# Mutating a minibinder against a DinB-like domain-containing protein

The target is a bacterial DinB-like domain-containing protein: MADIDLALVAEQQQIEAFIRLYKVPGLDIAVMVNHRWNMQDMLAHILAWHESFAHNLHMLAEGKPAEPPRGTLHDVNREGVLALRGVGIPRMLRRLRKAQRIIELHIHDDSIKLIPYRRPGTSYTRQQHLDVVRGHINQHFWELLDVYVAAKG

The starting binder is: SKQVARGLTKVLDEWEAELKGLLKDAEERVVERGKKAAEELAKDIRKNLAQIDKTKKQLAKAING

In silico complex, binder last:
Amino acid sequence: MADIDLALVAEQQQIEAFIRLYKVPGLDIAVMVNHRWNMQDMLAHILAWHESFAHNLHMLAEGKPAEPPRGTLHDVNREGVLALRGVGIPRMLRRLRKAQRIIELHIHDDSIKLIPYRRPGTSYTRQQHLDVVRGHINQHFWELLDVYVAAKG
Amino acid sequence: SKQVARGLTKVLDEWEAELKGLLKDAEERVVERGKKAAEELAKDIRKNLAQIDKTKKQLAKAING
């Protein structure tokens, strides 16, 4: 199994676990996950980055320039969440799965050497970008779990 | 609630099963080629499996208490 295939399977498993959280009966989507975001905001935050990754892969696969978000990480994160206000959970999950399908369609394209993440900022190889995205979702996955565990403890 | 704790436990059970399979694949890749990326992935999976075990025990207290 090539290293990028391991990275892809790991990323796939992480995003599926994250999606399953939003399908747990009785979870309160208004609960604060961290000092900035409730559970609904957290999904918007993940979706914004996932759609950016998918879009940039699609553009690069067509020989077109990528369009990474511009600004500080803080501002890009804030703007991503605000842009998705009013989009309901079921639609955000459908968009997240669609973005994931686009990523899977293009992730094996060897002509794509580097994918910009944010401007100003770093570009990543296809494998590095999968690893960054998985780690980002993993962090927020555990932030959600910690809210419920800490509340019981 | 107990309903939420059961639902979260199910999410963790499903991901745990997936991670155990992936860990085996990653460990075979390390033996086969000695790749740093596979070693780093295996380490990360083991960290997540340990956290899953800990969290499921905590959720079990909420379900049974």

All structures and binding effects described here come from computation, and none from experiment.

## p.Leu22Arg/p.Ala62Gly

Problem: Binder Leu22 rests against target Val9, Ala10 and Gln13, and binder Ala62 against target Lys152. What happens with arginine and glycine?

Solution: The pair is predicted to be damaging, so the starting design remains the reference for comparison. Arg22 keeps only Val9, and Gly62 hardly reaches Lys152. Lost packing is the likely cost.

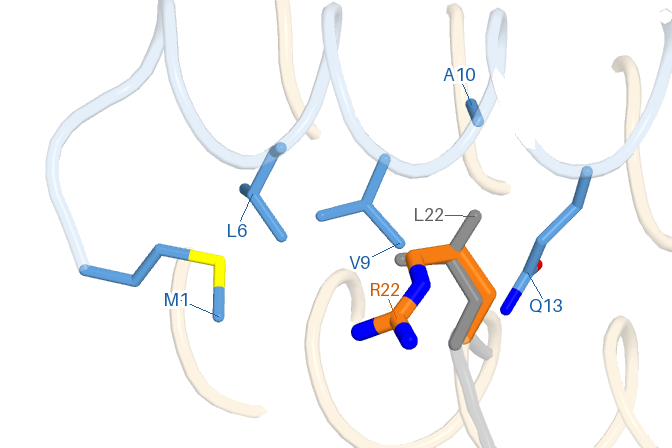
The p.Leu22Arg site, with the old side chain gray, the new one orange, and target residues, including Val9, Ala10 and Gln13, blue. Here and below, any dashes link polar atoms that lie close in one sampled model; the text follows the consensus of the predictions, so the two can differ.

## p.Val11Glu/p.Gln51Tyr/p.Ile52Phe

Problem: Binder Val11 sits among target Ala17, Arg20, Leu21 and Phe141, while binder Gln51 and Ile52 meet target Trp142. How do an acid and two aromatics fare?

Solution: They are expected to hurt and are dropped. Both rings touch Trp142, but Glu11 gives up three nonpolar neighbours while forming a salt bridge with Arg20, probably a poor exchange.

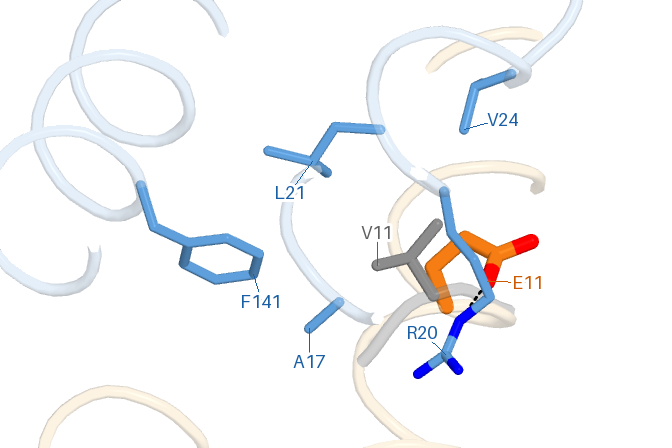
The p.Val11Glu site with target Ala17, Arg20, Leu21 and Phe141.

## p.Ser1Arg/p.Leu19Lys/p.Asp44Arg

Problem: In the binder, Ser1 has no steady partner, Leu19 grazes target Gln13, and Asp44 forms a salt bridge with target Arg134. What if all three become positive?

Solution: This mutant is predicted to be severely damaging, and the reference stands. Arg1 and Lys19 contact little, while Arg44 lies against the like-charged Arg134. Repulsion may contribute, as may lost packing around binder Val11.

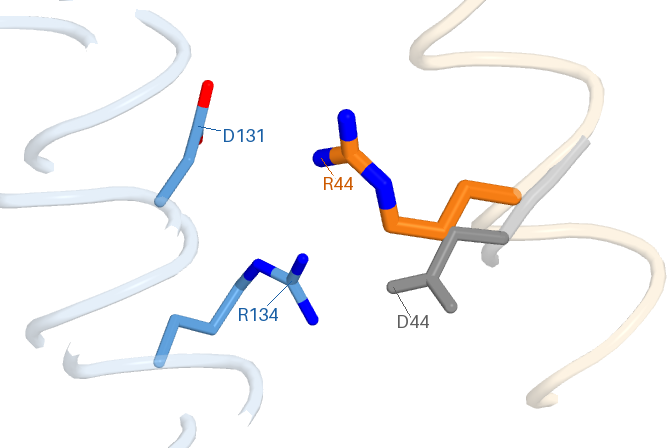
The p.Asp44Arg site with target Asp131 and Arg134.

## p.Glu14Ile/p.Ala62Ile

Problem: Binder Glu14 lies against target Arg20 and pairs with its charge; binder Ala62 touches target Lys152. What do two isoleucines do?

Solution: Together they are predicted to be advantageous, and this mutant becomes the reference. Each keeps its partner, although the salt bridge goes. Isoleucine may cover the carbon stems of arginine and lysine better, but neither mutation can be credited alone.

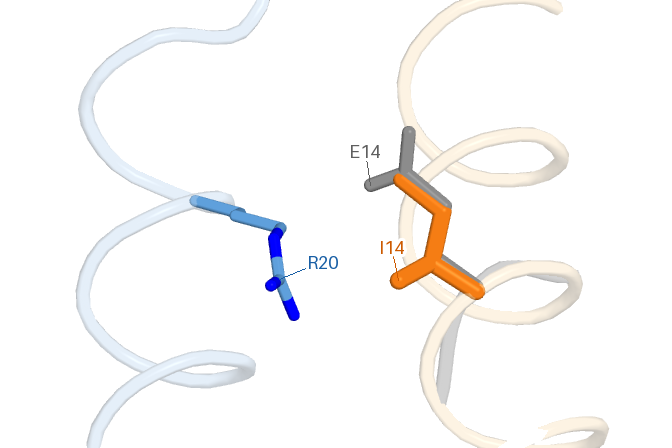
The p.Glu14Ile site with target Arg20.

## p.Gln3His/p.Leu12Arg

Problem: Binder Gln3 contacts target Pro25, and binder Leu12 leans on target Phe141 and Trp142. How do histidine and arginine compare?

Solution: They are expected to hurt badly and are discarded. His3 still meets Pro25, but Arg12 has no lasting target contact. This aromatic patch probably prefers a nonpolar partner, since burying a charge is costly.

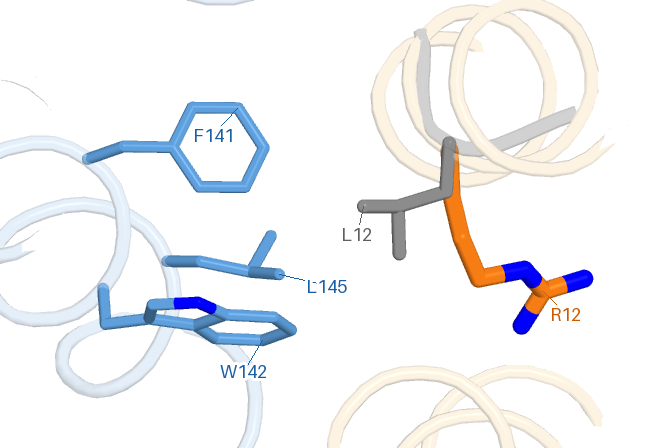
The p.Leu12Arg site with target Phe141, Trp142 and Leu145.

## p.Leu22Tyr/p.Gln51Tyr

Problem: Binder Leu22 covers target Val9, Ala10 and Gln13, and binder Gln51 adjoins target Trp142. What comes of tyrosine at both?

Solution: The prediction is neutral, leaving the reference unchanged. Tyr22 touches target Leu6 and Val9 and hydrogen-bonds to the Leu6 backbone. Tyr51 keeps Trp142 and adds a hydrogen bond to target Asp146. These gains may just offset the packing lost on Ala10 and Gln13.

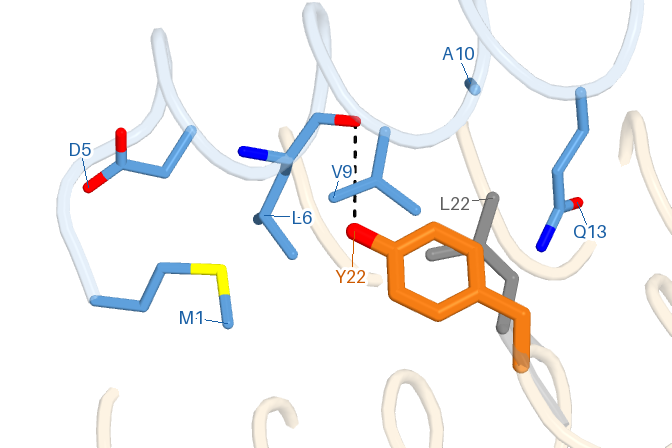
The p.Leu22Tyr site with target Leu6, Val9, Ala10 and Gln13.

## p.Ile14Val/p.Leu22Pro

Problem: In the binder's first helix, Ile14 meets target Arg20, and Leu22 meets target Val9, Ala10 and Gln13. What follows from valine and proline?

Solution: The mutant is predicted to be damaging and is set aside. Val14 retains Arg20, while Pro22 loses Ala10. Proline lacks the backbone hydrogen that helices use for bonding, so it may also strain this one.

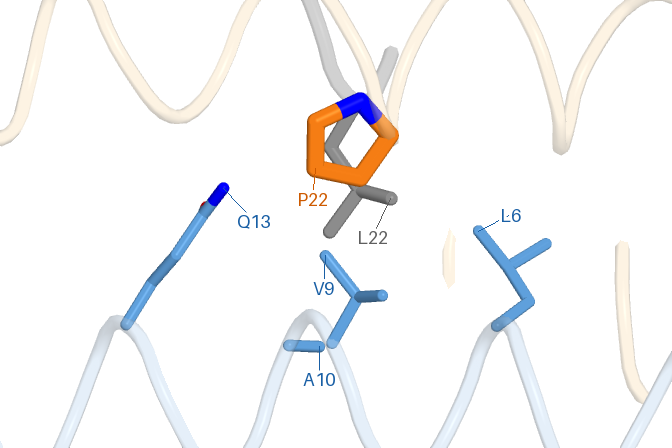
The p.Leu22Pro site with target Val9, Ala10 and Gln13.

## p.Ile14Gln/p.Glu18Tyr/p.Arg29Trp

Problem: Binder Ile14 touches target Arg20, and binder Glu18 pairs with that arginine and contacts target Gln13. Binder Arg29 reaches target Met1, Ala2 and Leu6. Where do glutamine, tyrosine and tryptophan leave us?

Solution: Predicted binding is about level, so the reference holds. Gln14 hydrogen-bonds to Arg20 and Trp29 to target Asp3, while Tyr18 keeps Gln13 without the salt bridge. Gains and losses plausibly cancel.

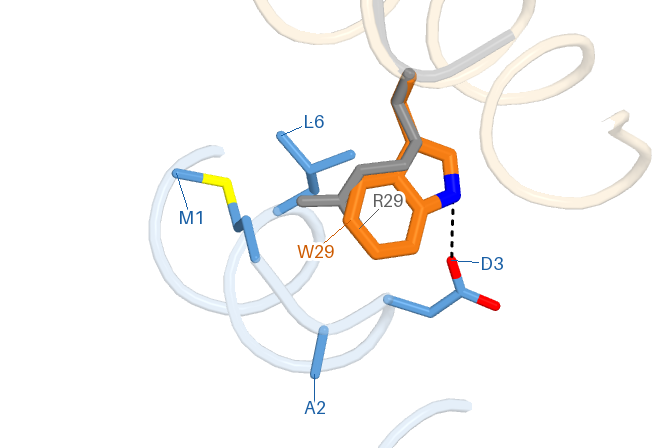
The p.Arg29Trp site with target Met1, Ala2, Asp3 and Leu6.

## p.Trp15Tyr/p.Leu22Val/p.Gln58Ile

Problem: Binder Trp15 spans target Gln13, Gln14, Ala17, Phe141 and Trp142. Binder Leu22 covers target Val9, Ala10 and Gln13, and binder Gln58 meets target Val9's distant counterpart in the interface, target Val149. What do tyrosine, valine and isoleucine change?

Solution: They are predicted to be tolerated, without displacing the reference. Tyr15 packs less widely but hydrogen-bonds to target Gln14 and Asn138. Val22 keeps only Val9, and Ile58 adds target Lys152. The new contacts may compensate for the smaller side chains.

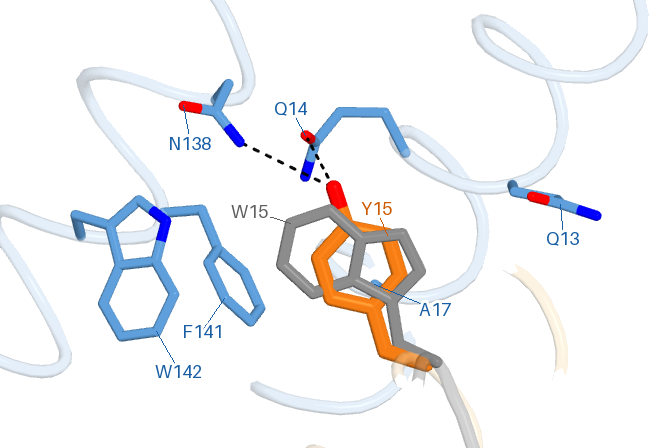
The p.Trp15Tyr site with target Gln14, Ala17, Asn138 and Phe141.

## p.Leu19Phe/p.Arg29Lys/p.Asp44Phe

Problem: On the binder, Leu19 brushes target Gln13, Arg29 contacts target Met1, Ala2 and Leu6, and Asp44 pairs with target Arg134. How do two phenylalanines and a lysine perform?

Solution: Little difference is expected, and none is kept. Phe19 settles against Gln13, and Lys29 retains Met1 and Leu6. Phe44 lies on target Arg134 and Asn138, so packing may substitute for the salt bridge.

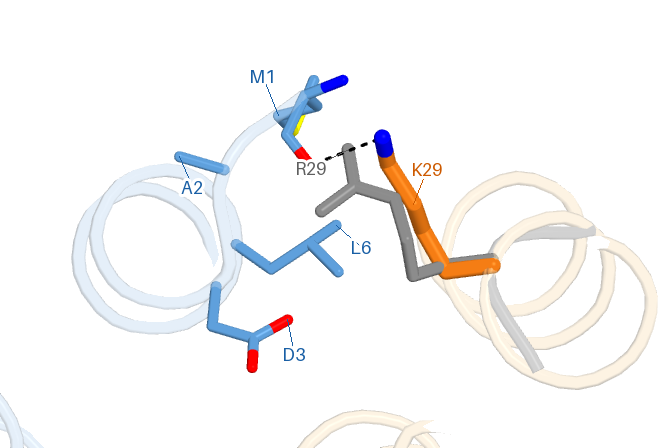
The p.Arg29Lys site with target Met1, Ala2 and Leu6.

## p.Leu41Ala/p.Gln58Ile

Problem: In the binder's second helix, Leu41 touches target Leu6 and Ala10, and Gln58 touches target Val149. What about alanine and isoleucine?

Solution: The pair is predicted to be tolerated, and the reference stays. Ile58 keeps Val149, and Ala41 keeps only Leu6. Binder Ala26 now also meets Leu6, perhaps making up the difference.

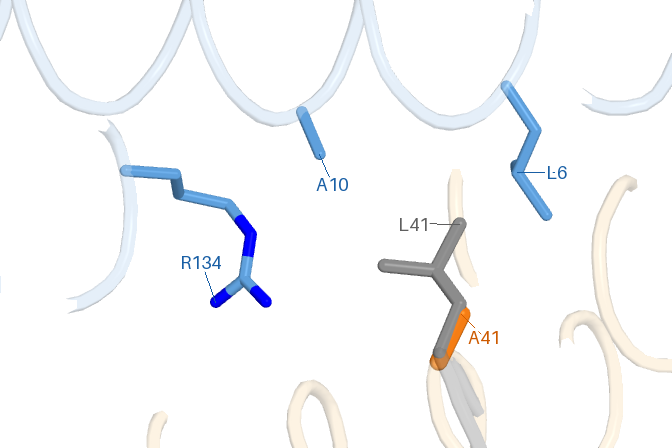
The p.Leu41Ala site with target Leu6, Ala10 and Arg134.

## p.Leu12Phe/p.Trp15His/p.Leu59Asn

Problem: Binder Leu12 and Trp15 share target Phe141 and Trp142, with Trp15 also covering target Gln13, Gln14 and Ala17. Binder Leu59 meets target Val149. What results from phenylalanine, histidine and asparagine?

Solution: Severe damage is predicted, so the mutant is dropped. Phe12 adds target Leu145, but His15 holds only Ala17 and Phe141, and Asn59 disengages. Binder Val4 and Leu8 also lose target Tyr148, suggesting a widespread loosening of nonpolar packing.

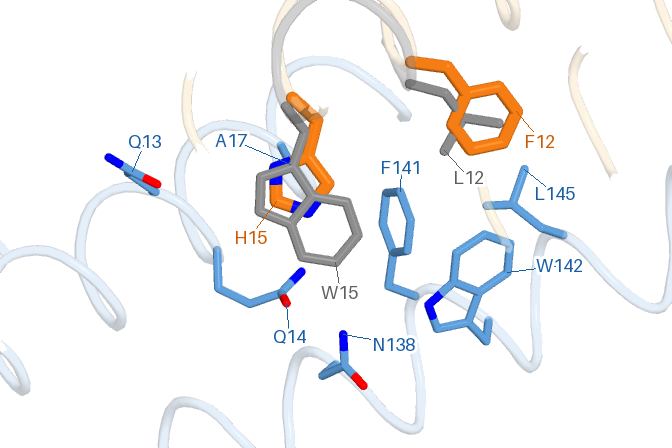
The p.Leu12Phe/p.Trp15His sites with target Ala17, Phe141, Trp142 and Leu145.

## p.Trp15Phe/p.Glu28Lys

Problem: Binder Trp15 links target Gln13, Gln14 and Ala17 with target Phe141 and Trp142; binder Glu28 has no regular partner. How do phenylalanine and lysine fare?

Solution: They are expected neither to help nor to hurt, and the reference remains. Phe15 keeps all but Trp142, and Lys28 stays free. A six-membered aromatic ring appears sufficient at binder position 15.

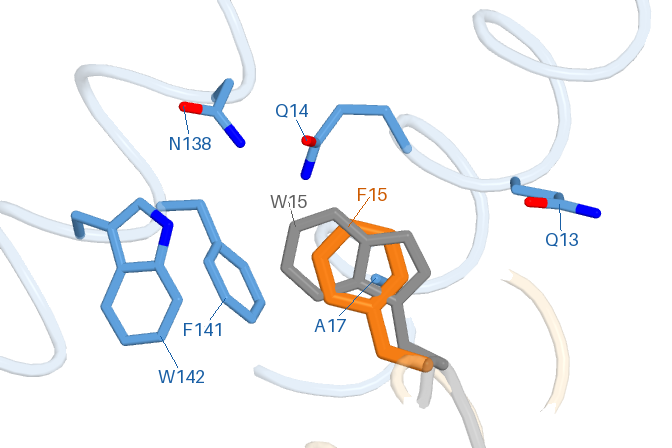
The p.Trp15Phe site with target Gln13, Gln14, Ala17, Phe141 and Trp142.

## p.Leu8Tyr/p.Gln58Met

Problem: Binder Leu8 contacts target Leu145 and Tyr148, and binder Gln58 contacts target Val149. What is the effect of tyrosine and methionine?

Solution: This mutant is expected to help and becomes the reference. Tyr8 additionally reaches target Leu21, Val24, Leu27 and Leu144, and binder Ala5 gains a backbone hydrogen bond to Tyr148. Filling a nonpolar pocket is a plausible reason, though Met58, still on Val149, may contribute.

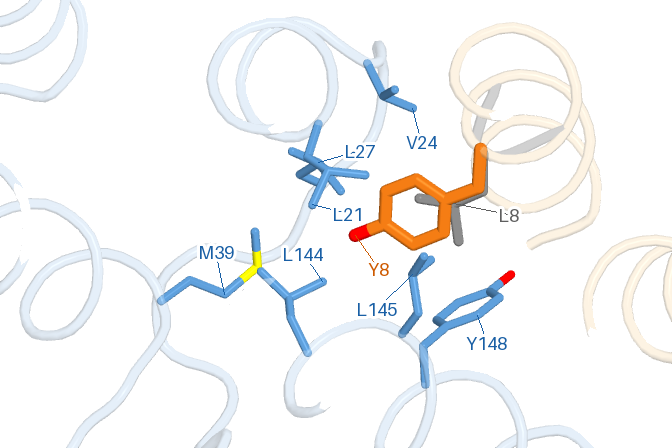
The p.Leu8Tyr site with target Leu21, Val24, Leu27, Leu144, Leu145 and Tyr148.

## p.Ile14Ala/p.Ile52Lys

Problem: Binder Ile14 lies along target Arg20, and binder Ile52 against target Trp142. What happens with alanine and lysine?

Solution: The pair is predicted to be highly damaging and is not kept. Each new residue only skims its partner, and binder Glu18 and Leu22 lose contacts with target Gln13. Uncovering Arg20 and Trp142 probably matters, though their shares cannot be separated.

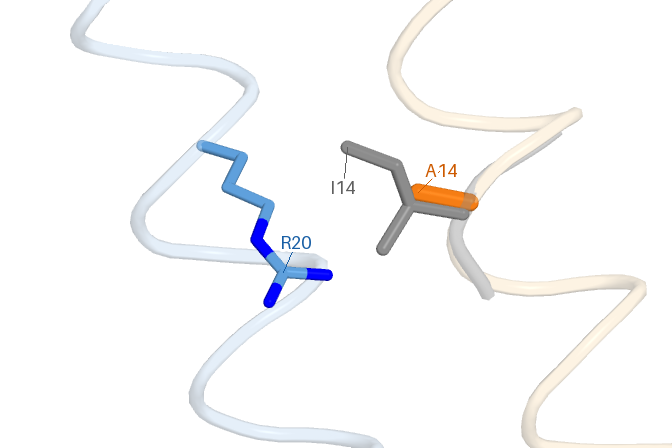
The p.Ile14Ala site with target Arg20.

## p.Arg29Ala/p.Lys35Ser/p.Thr55Ile

Problem: In this reference, binder Arg29 pairs with target Asp3 and touches target Leu6. Lys35, in the binder's loop, has no stable contact, and binder Thr55 meets target Trp142. What do alanine, serine and isoleucine bring?

Solution: The combination is predicted to be advantageous and is carried forward as the reference. Ala29 largely lets go, but Ser35 hydrogen-bonds to Asp3, and binder Arg33 takes over the salt bridge. Ile55 adds target Val149. The rearranged polar contacts, the extra packing or both could be responsible.

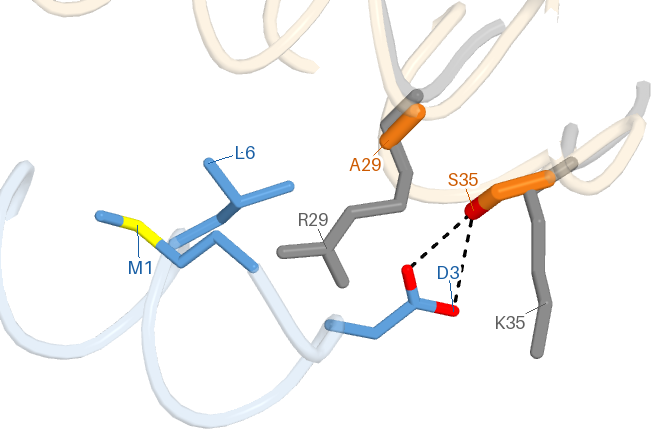
The p.Arg29Ala/p.Lys35Ser sites with target Met1, Asp3 and Leu6.

## p.Gln3Glu/p.Asp44Lys/p.Gln51Arg

Problem: On the binder, Gln3 touches target Pro25, Asp44 pairs with target Arg134, and Gln51 touches target Trp142. How do three charge changes play out?

Solution: They are predicted to be tolerated, and the reference is retained. Glu3 keeps Pro25. Lys44 puts a positive charge near Arg134, perhaps balanced by a new salt bridge from Arg51 to target Asp146. A positive residue at binder position 44 can thus be accommodated in some combinations.

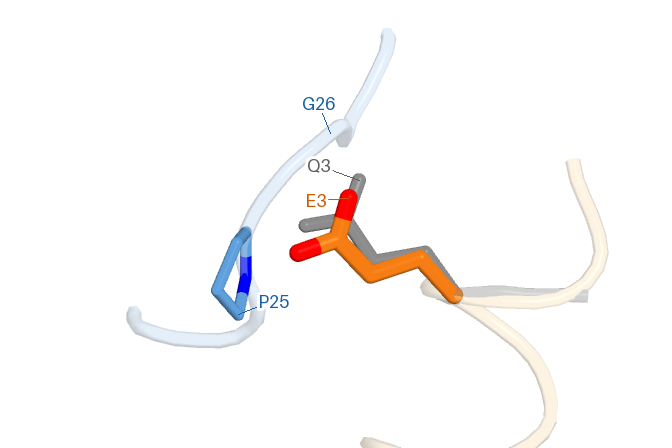
The p.Gln3Glu site with target Pro25 and Gly26.

## p.Leu19Thr/p.Ala26Tyr

Problem: Binder Leu19 and Ala26 lightly brush target Gln13 and Leu6, respectively. What do threonine and tyrosine do here?

Solution: They are expected to hurt greatly and are discarded. The binder cannot be placed reliably on the target, so no contacts explain the result. Crowding by Tyr26 and threonine's weak helix preference are only possibilities.

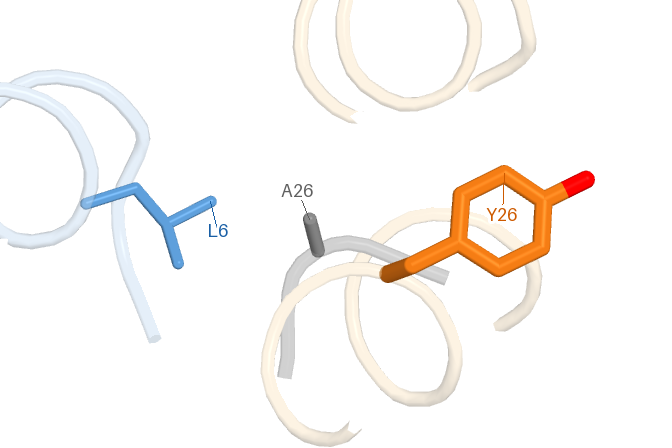
The p.Ala26Tyr site with target Leu6, with the mutant laid onto the reference's pose.

## p.Tyr8Leu/p.Leu19Gln/p.Arg33Trp

Problem: Binder Tyr8 sits among target Leu21, Val24, Leu27, Leu144, Leu145 and Tyr148. Binder Leu19 grazes target Gln13, and binder Arg33 bonds with target Met1 and Asp3. How do leucine, glutamine and tryptophan compare?

Solution: The predicted effect is neutral, and the reference stays. Leu8 keeps only Leu145 and Tyr148, while Gln19 hydrogen-bonds to Gln13 and Trp33 trades its polar bonds for packing on Met1. Either the new contacts compensate, or Tyr8 matters less than its reach suggests.

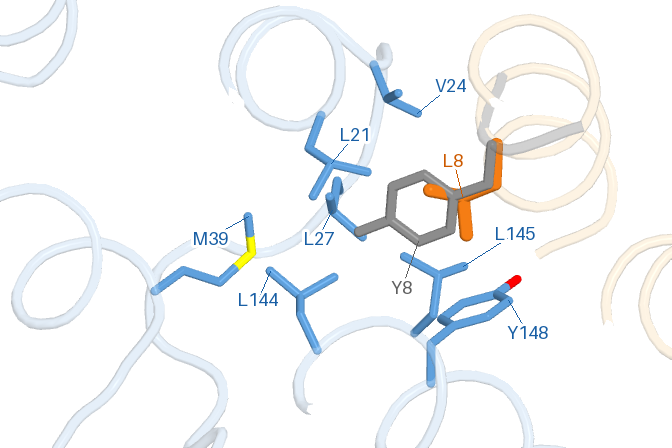
The p.Tyr8Leu site with target Leu21, Val24, Leu27, Leu144, Leu145 and Tyr148.

## What this target wants from a binder

The best design of the series carries p.Leu8Tyr/p.Glu14Ile/p.Arg29Ala/p.Lys35Ser/p.Thr55Ile/p.Gln58Met/p.Ala62Ile. Its interface is modelled with confidence, and its predicted binding is far better than the starting design's.

Its sequence is: SKQVARGYTKVLDIWEAELKGLLKDAEEAVVERGSKAAEELAKDIRKNLAQIDKIKKMLAKIING

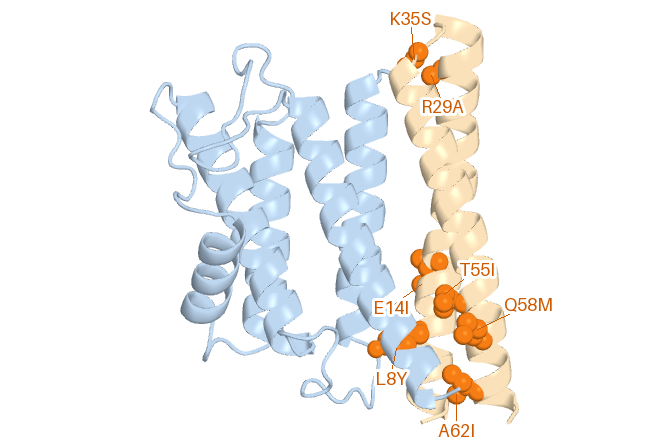
The whole final complex, with the target pale blue, the binder pale orange, and side chains that differ from the start as orange spheres.

The predictions favor broad nonpolar coverage by both binder helices, although every mutant combines mutations, so each preference is an inference. On the binder's first helix, they favor Val11 and Leu12 against target Phe141, with tryptophan, phenylalanine or tyrosine at 15. Binder Ile14 suits target Arg20. Tyrosine at binder position 8 reaches furthest across the pocket beside target Leu145, though leucine can serve.

On the binder's second helix, they favor hydrophobic residues at 52, 55, 58, 59 and 62, along target Trp142, Val149 and Lys152. Polar partners such as binder Arg33 and Ser35 suit target Asp3, while binder positions 29 and 51 accept varied chemistry.

The predictions argue against charges at binder positions 11, 12 and 52, alanine at 14, histidine at 15, arginine or proline at 22, tyrosine at 26, arginine at 44 and asparagine at 59. Overall, they favor extending the existing packing over exchanging it for a hydrogen bond or salt bridge.